# Reshaping a nanobody against the protease Prp

The target was Prp, a ribosomal processing cysteine protease from Helcococcus. The site was a mostly helical surface, with hydrophobic patches among polar and charged side chains.

The target sequence: MIKVKIKKRKDYITGFEMSGHAEFDKFGKDIVCAAASMLAYNTIDTFTDLLKLKDYIKYSVKDNLINFELEPEIQEINMHDSQLILKKFELGMKSLVAQYGDYVKIYYTEV

The starting nanobody: QVQLVESGGGLVQAGGSLRLSCTASGRTDGLEFMAWFRQAPGKEREFLATVLWVNDRTYYMDSVKGRFTISRDKGKNTVYLQMDSLKPEDTAVYYCTAMLMDHGIEVYWGQGTQVTVSS

Modelled complex:
């Protein structure tokens, strides 16, 4: 079971947490794990490599846990693109839940 | 609609090399990654390697790390799998896959290309 937590303050996404993506299972779950993991990594890499905003994010990648948070100062530097990228991540995860809901769950946390 | 066309499979002796390619055509806007899987006779399909479209970052299954190299040609939406030091246990049908983000997640598979490694 892949679990994704979207951290929000009203309509503002502050970060996400993903767990369960390193578990191996039947073939269908292998593609779901790959898709979920690549969505998370693609989001992190977009901030670091495309937007060049590494100093305005915190993230960690451990065996079965990915954690990502925006630094508050990013609102003054790049609110529009940072929110667009995180909303794209949320949209991708919602699409996975719609197609593979037995293997992926999404949760929301007010912070 | 996306179509994936694999090529480069064939018969090779142990210790040899092959280079697979897979080209994505059609509506490829929103391509997120391309990847290789394989399925040996009587076994489940297994992940091998992937390349992210945003920055060319690659990830490999441990069993092929150091022997297989995934790469891509961004201009042609083509992914390659260079397979070196091939062993008889690498005999399988090799599948290309692509994931796109366009009105949601779309996952596409090629039809597969046979790789046979003889002793």
């Amino acid at each position: 079971m892949i679990k994704v937590k979207i951290k929000k303050r009203k309509d503002y996404i502050t970060g996400f947490e993903m767990s369960g993506h390193a578990e191996f299972d039947k073939f269908g779950k292998d593609i779901v794990c790959a898709a979920a993991s690549m969505l998370a990594y693609n989001t992190i890499d977009t901030f670091t490599d495309l937007l060049k905003l590494k100093d305005y994010i915190k993230y960690s990648v451990k065996d079965n846990l990915i954690n990502f948070e925006l630094e508050p100062e990013i609102q003054e530097i790049n609110m529009h693109d940072s929110q667009l990228i995180l909303k794209k991540f949320e949209l991708g995860m919602k699409s996975l839940v719609a197609q593979y809901g037995d293997y992926v769950k999404i949760y929301y946390t007010e912070v | 609609q996306v179509q994936l066309v694999e090529s480069g499979g064939g018969l090779v002796q142990a210790g040899g090399s092959l280079r697979l390619s897979c080209t994505a055509s059609g509506r490829t806007d929103g391509l997120e990654f391309m990847a290789w899987f394989r399925q040996a006779p009587g076994k489940e399909r297994e992940f091998l390697a992937t390349v992210l479209w945003v920055n060319d970052r690659t990830y490999y299954m441990d069993s092929v790390k150091g022997r297989f190299t995934i790469s891509r040609d961004k201009g042609k939406n083509t992914v390659y799998l260079q397979m070196d030091s091939l062993k008889p246990e690498d005999t399988a049908v090799y599948y290309c896959t692509a994931m796109l983000m366009d009105h949601g997640i779309e996952v596409y598979w090629g039809q597969g290309t046979q790789v046979t490694v003889s002793s």

All structures and binding effects here came from computation rather than measurement. Numbering ran sequentially along each chain, without an antibody scheme. Every replacement was made in the binder, on the running best, and target residues are identified as such.

## Leucine 52 to phenylalanine, asparagine 55 to phenylalanine, isoleucine 105 to arginine

In CDR2, Leu52 lay against target Met38, Tyr41 and Asn42, and Asn55 hydrogen-bonded to target Asp45 and Asp49. In CDR3, Ile105 touched target Leu39, Gly92, Ser95 and Leu96. In the model, these replacements appeared to leave the nanobody worse at binding. No reliable pose emerged, though arginine's charge may have suited those leucines poorly.

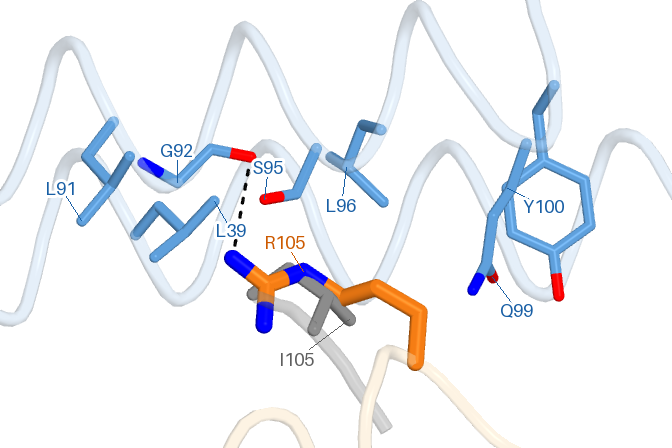
Isoleucine 105 (gray) to arginine (orange), with target residues including Leu39 and Leu96 in blue. Only one of the repeated predictions is pictured each time, with dashes for its possible hydrogen bonds; the text follows the consensus of the predictions, so the two can differ.

## Phenylalanine 33 to valine, threonine 50 to methionine

Phe33 in CDR1 covered target Ala35 and Met38, and Thr50 in CDR2 met the same methionine. Relative to the running best, this variant weakened the predicted association. Its placement was uncertain, but valine may have been too small to replace the ring.

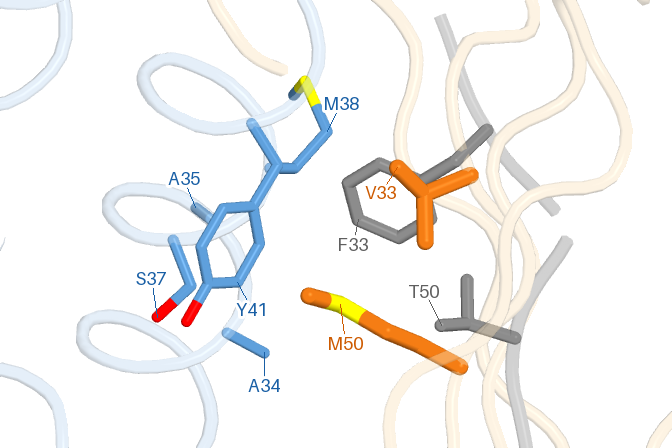
Phenylalanine 33 to valine and threonine 50 to methionine, near target Ala35 and Met38.

## Glutamate 32 to arginine, threonine 50 to phenylalanine, tyrosine 59 to tryptophan, isoleucine 105 to glutamate

Glu32 in CDR1 formed a salt bridge with target Lys88 and a hydrogen bond with target Asn42. Thr50 and Tyr59 adjoined target Met38, and Ile105 the target's leucines. With these replacements in place, predicted binding fell. Without a dependable pose, charge reversal beside the lysine was only one plausible cause.

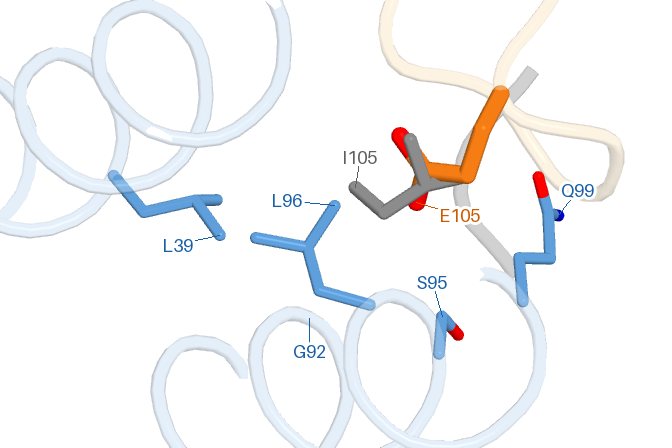
Isoleucine 105 to glutamate, near target Leu39 and Leu96.

## Asparagine 55 to histidine, arginine 57 to tyrosine

Both CDR2 residues engaged target Asp45, Asn55 through a hydrogen bond and Arg57 through a salt bridge. The computed outcome, against the running best, was a loss. The new contacts were unresolved, but removing a positive charge beside an acidic patch probably cost something.

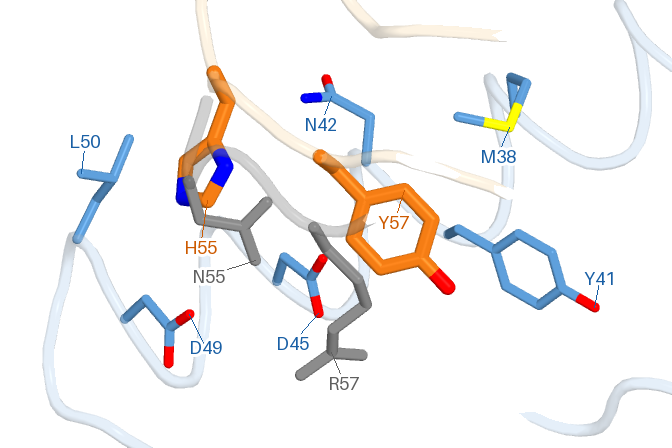
Asparagine 55 to histidine and arginine 57 to tyrosine, near target Asp45 and Asp49.

## Leucine 52 to asparagine, valine 107 to isoleucine

Leu52 spanned target Met38, Tyr41 and Asn42, while Val107 in CDR3 rested on target Ile31. The pair seemed to help modelled binding and was carried forward.

Ile107 kept target Ile31 and also reached target Tyr100. Asn52 retained only target Met38, and binder Tyr59 lost its packing. Isoleucine's extra carbon may have outweighed those losses, although neither replacement was tested alone.

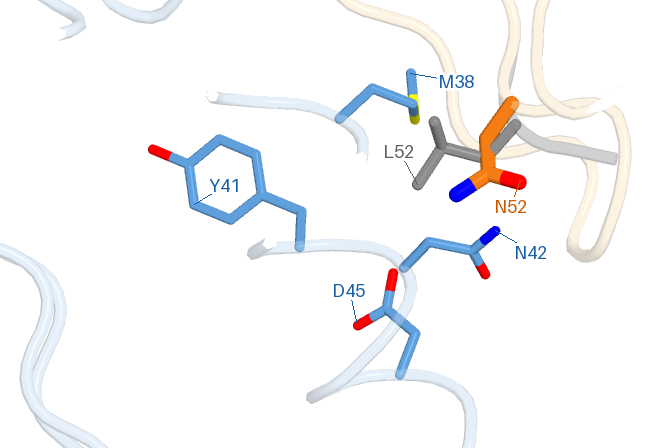
Leucine 52 to asparagine, near target Met38, Tyr41 and Asn42.

## Phenylalanine 33 to valine, isoleucine 105 to lysine, isoleucine 107 to valine

Phe33 now touched target Ile31, Ala34, Ala35 and Met38. Ile105 met the target's leucines, and Ile107 its Ile31 and Tyr100. In the model, this variant appeared far worse at binding. It could not be placed reliably, perhaps because it shrank two hydrophobic side chains and charged another.

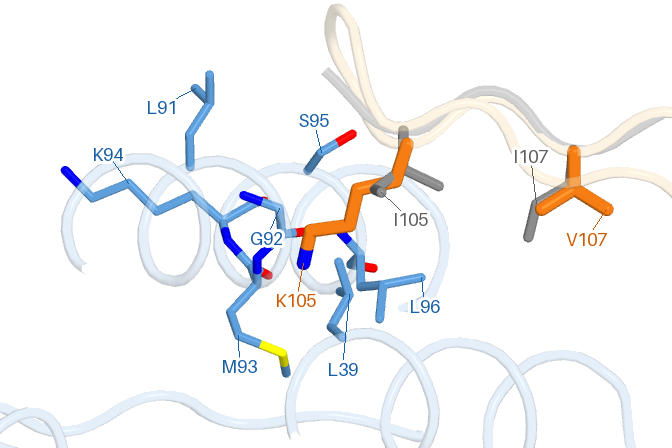
Isoleucine 105 to lysine and isoleucine 107 to valine, overlaid on the earlier pose, with target Leu39 and Leu96.

## Glutamate 32 to leucine, asparagine 52 to leucine, isoleucine 105 to aspartate

Glu32 paired with target Lys88, Asn52 touched target Met38, and Ile105 sat against target Leu39 and Leu96. Relative to the running best, the replacements greatly weakened the predicted association. No trustworthy pose resulted. Leucine had fitted position 52 before, so the lost glutamate and the charge at 105 were likelier causes.

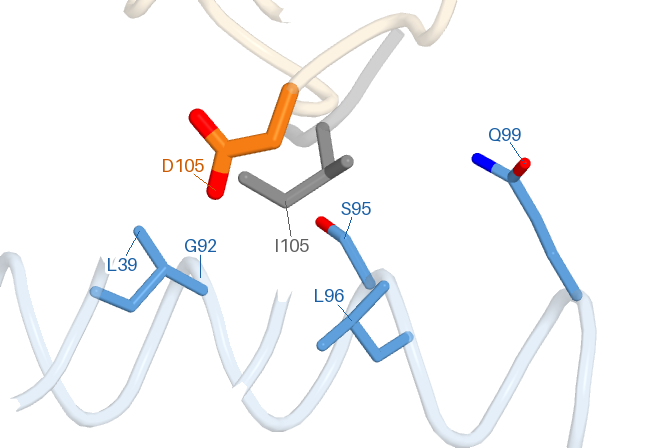
Isoleucine 105 to aspartate, near target Leu39 and Leu96.

## Phenylalanine 33 to tryptophan, valine 54 to isoleucine

Phe33 lay along the target helix around Ala35, while Val54 in CDR2 grazed target Asn42. With both enlarged, computed binding fell sharply. The geometry was uncertain, but tryptophan may have been too bulky against that helix.

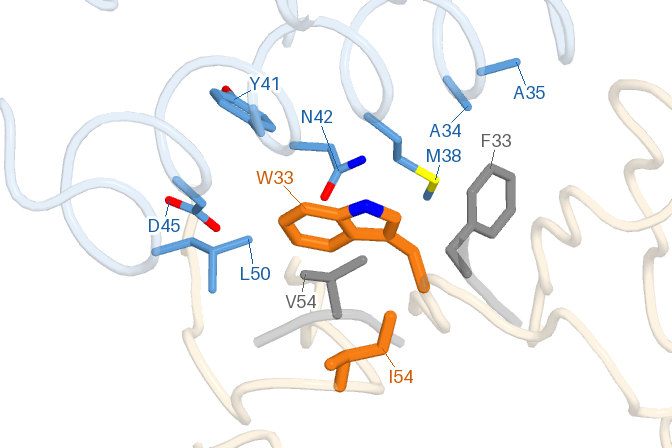
Phenylalanine 33 to tryptophan and valine 54 to isoleucine, near target Ala35, Met38 and Asn42.

## Asparagine 52 to leucine, asparagine 55 to serine, methionine 101 to phenylalanine

Asn52 touched target Met38, Asn55 hydrogen-bonded to target Asp45, and Met101 in CDR3 lay on target Leu91 and Gly92. The predicted outcome was a gain, and this variant became the running best.

Leu52 recovered target Tyr41 and Asn42, Ser55 kept the hydrogen bond, and Phe101 added target Lys88. Binder Val54 reached target Leu50, and binder Glu32 gained a backbone hydrogen bond with target Asn42. A closer CDR2 fit may have helped, but the credit could not be divided.

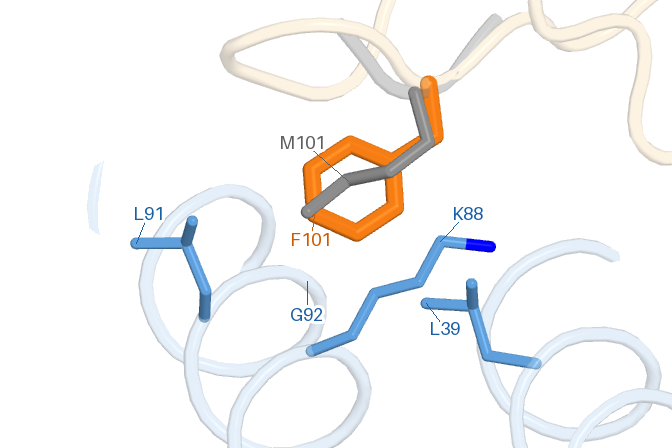
Methionine 101 to phenylalanine, near target Lys88, Leu91 and Gly92.

## Tyrosine 59 to glycine, methionine 99 to leucine, histidine 103 to glycine, isoleucine 105 to valine

Tyr59 leaned on target Met38 and Tyr41. In CDR3, Met99 touched target Ala35 and Leu39, Ile105 shared that leucine, and His103 had no lasting partner. Together, the replacements seemed to help predicted binding, and all were kept.

Gly59 made no stable contact, and Gly103 brushed target Leu91. Leu99 and Val105 released target Leu39, though Val105 preserved the backbone hydrogen bonds to target Ser95 and Gln99. Binder Glu32 took up that leucine, and binder Arg57 met target Tyr41 while losing a salt bridge to target Asp49. Shorter side chains perhaps let their neighbours settle, but the contacts offered no clear explanation.

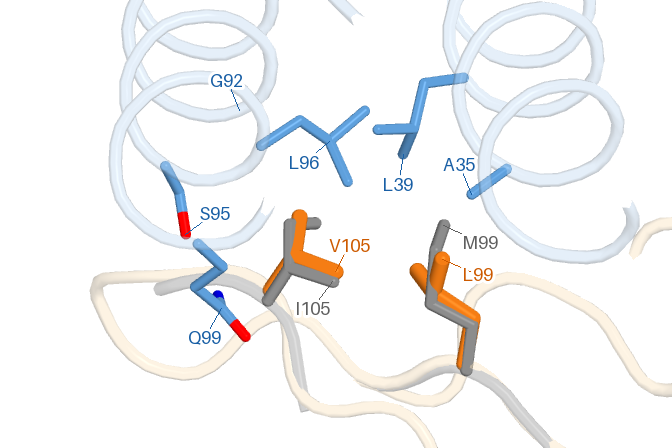
Isoleucine 105 to valine and methionine 99 to leucine, near target Ala35, Leu39 and Leu96.

## Leucine 99 to tyrosine, glycine 104 to tyrosine

Leu99 rested on target Ala35, and Gly104 skimmed target Ser95. In the model, the tyrosines appeared to leave binding far worse. Tyr99 added target Leu39, Tyr104 still hardly touched, and binder Val54 lost target Asn42. These small changes did not explain the drop; strain in CDR3 was one possibility.

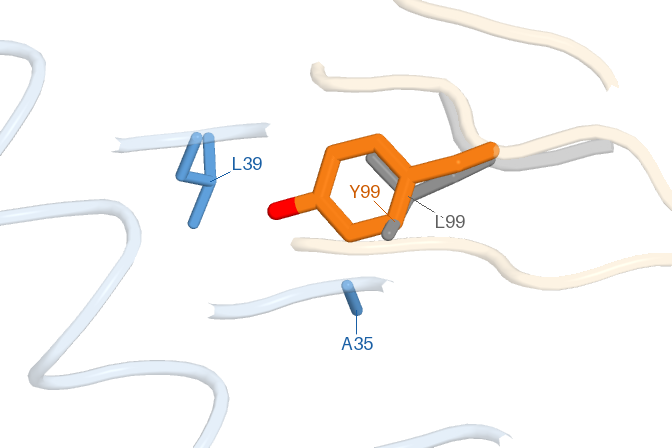
Leucine 99 to tyrosine, near target Ala35 and Leu39.

## Serine 55 to threonine, threonine 97 to asparagine

Ser55 hydrogen-bonded to target Asp45, and Thr97 in CDR3 just reached target Ile31. Relative to the running best, this variant weakened the computed association. Both new residues kept those contacts, while binder Val54 slipped off target Asn42. Threonine's added methyl may have nudged the loop.

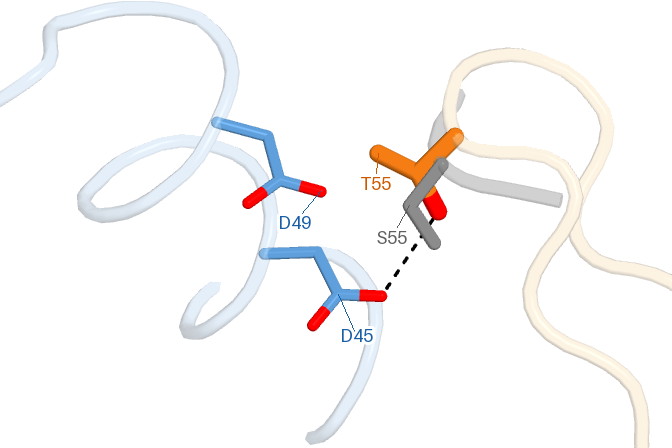
Serine 55 to threonine, near target Asp45 and Asp49.

## Phenylalanine 33 to histidine, phenylalanine 101 to leucine

Phe33 covered target Ala35 and Met38, and Phe101 covered target Lys88, Leu91 and Gly92. With both replaced, predicted binding fell steeply. His33 lost target Ala35 and Leu101 lost target Leu91, suggesting that these surfaces needed broader nonpolar cover.

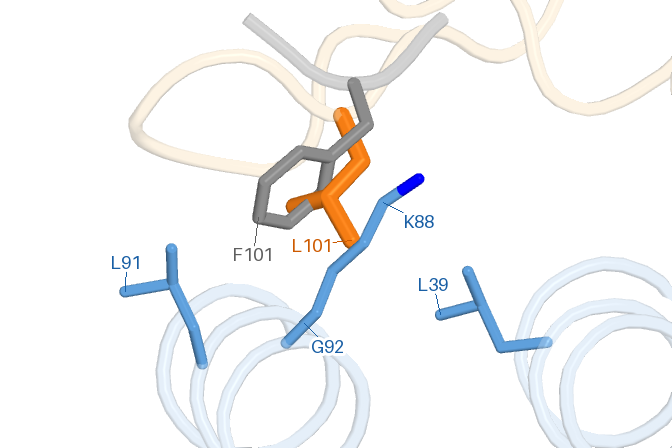
Phenylalanine 101 to leucine, near target Lys88, Leu91 and Gly92.

## Leucine 52 to phenylalanine, valine 54 to leucine, phenylalanine 101 to leucine

Leu52 and Val54 shared target Asn42, and Phe101 reached target Leu91. The modelled outcome, against the running best, was a loss. Phe52 kept leucine's partners, but Leu54 lost target Asn42 and Leu101 again missed target Leu91. New contacts elsewhere, including binder Phe47 on target Phe24, apparently did not compensate.

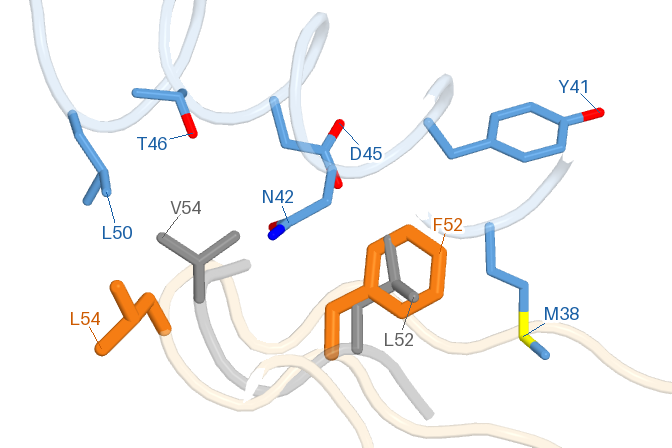
Leucine 52 to phenylalanine and valine 54 to leucine, near target Tyr41, Asn42 and Leu50.

## Phenylalanine 33 to leucine, threonine 50 to asparagine, serine 55 to lysine

Phe33 and Thr50 both touched target Met38, while Ser55 bonded to target Asp45. These replacements seemed to hurt predicted binding. The pose shifted, and Lys55 formed salt bridges with target Asp45 and Asp49, but Leu33 lost target Ala35 and Asn50 had no consistent partner. Lost packing plausibly outweighed the new charge pairs.

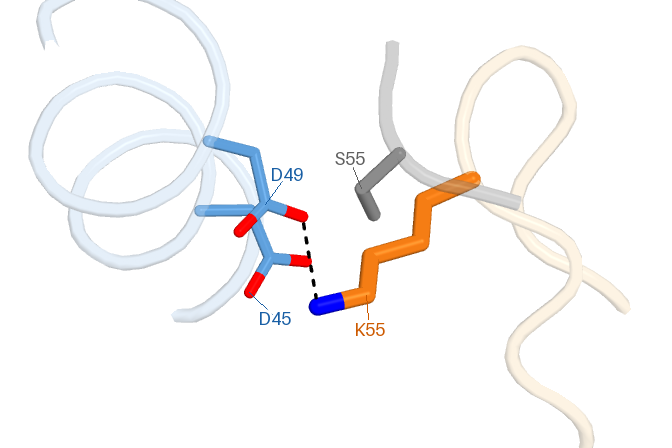
Serine 55 to lysine, near target Asp45 and Asp49.

## Aspartate 29 to phenylalanine, phenylalanine 101 to methionine

Asp29 in CDR1 made no lasting contact, whereas Phe101 lay across target Lys88, Leu91 and Gly92. In the model, binding appeared about the same, so the running best stood. Phe29 found no partner, and Met101 kept the ring's contacts, suggesting that reach mattered more here than aromaticity.

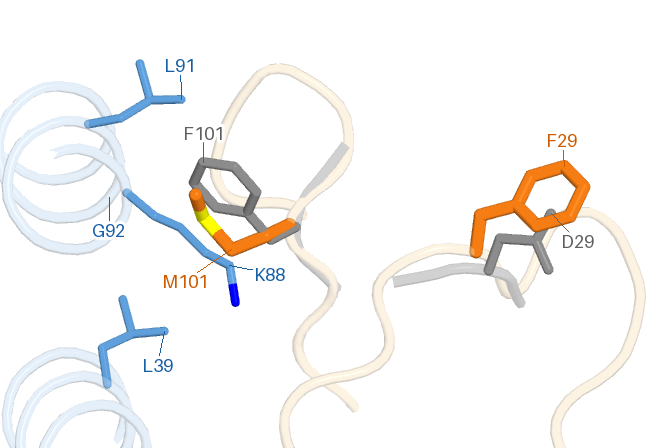
Aspartate 29 to phenylalanine and phenylalanine 101 to methionine, with target Lys88 and Leu91.

## Glutamate 32 to leucine, glycine 103 to arginine, valine 105 to threonine

Glu32 engaged target Leu39, Asn42 and Lys88, Gly103 grazed target Leu91, and Val105 sat on target Gly92, Ser95 and Leu96. Relative to the running best, this variant greatly weakened the predicted association. Its pose was unresolved, but leucine could not form a salt bridge, and threonine may have been too polar.

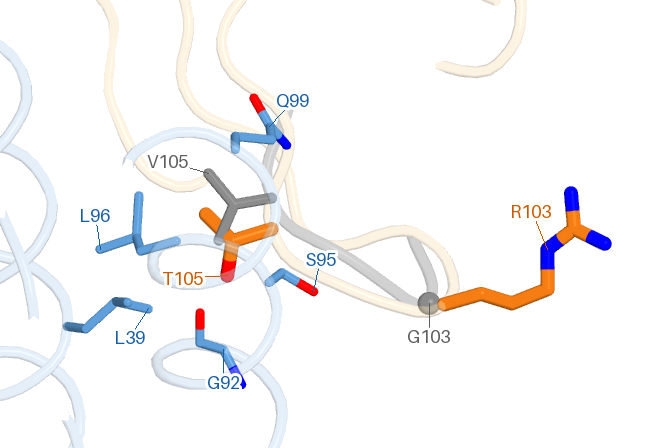
Valine 105 to threonine and glycine 103 to arginine, near target Gly92, Ser95 and Leu96.

## The final design and what Prp asked of it

The overall best carried Ser55, Gly59, Leu99, Phe101, Gly103, Val105 and Ile107. It was predicted to bind far better than the start, with moderate confidence in its interface.

Its sequence: QVQLVESGGGLVQAGGSLRLSCTASGRTDGLEFMAWFRQAPGKEREFLATVLWVSDRTGYMDSVKGRFTISRDKGKNTVYLQMDSLKPEDTAVYYCTALLFDGGVEIYWGQGTQVTVSS

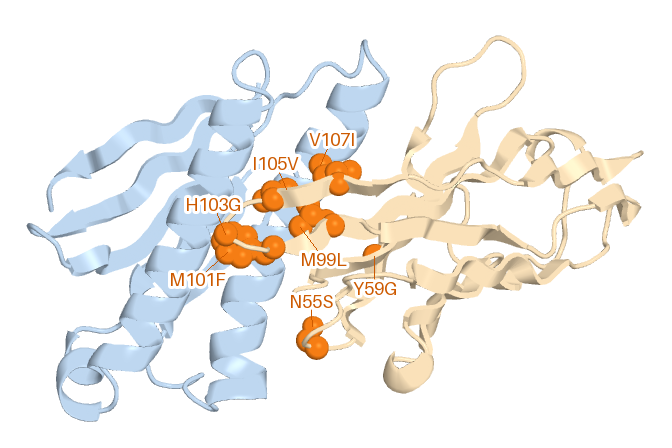
The final complex, with the target pale blue, the binder pale orange and the changed side chains as orange spheres.

Because replacements came in groups, the lessons for single positions remained inferences. The predictions favored a hydrophobic core: binder Phe33, Thr50 and Leu52 around target Met38, binder Leu99 on target Ala35, and binder Ile107 with framework Phe37 and Trp109 on target Ile31. They favored phenylalanine or methionine at 101, reaching target Leu91, and valine or isoleucine at 105, with backbone hydrogen bonds to target Ser95 and Gln99.

Around that core, they favored binder Glu32 facing target Asn42 and Lys88, binder Val54 against target Leu50, and a small polar residue at 55 joining binder Arg57 at target Asp45. They disfavored every variant that replaced Glu32 or Phe33, put leucine at 101, or brought a charged or polar side chain to 105.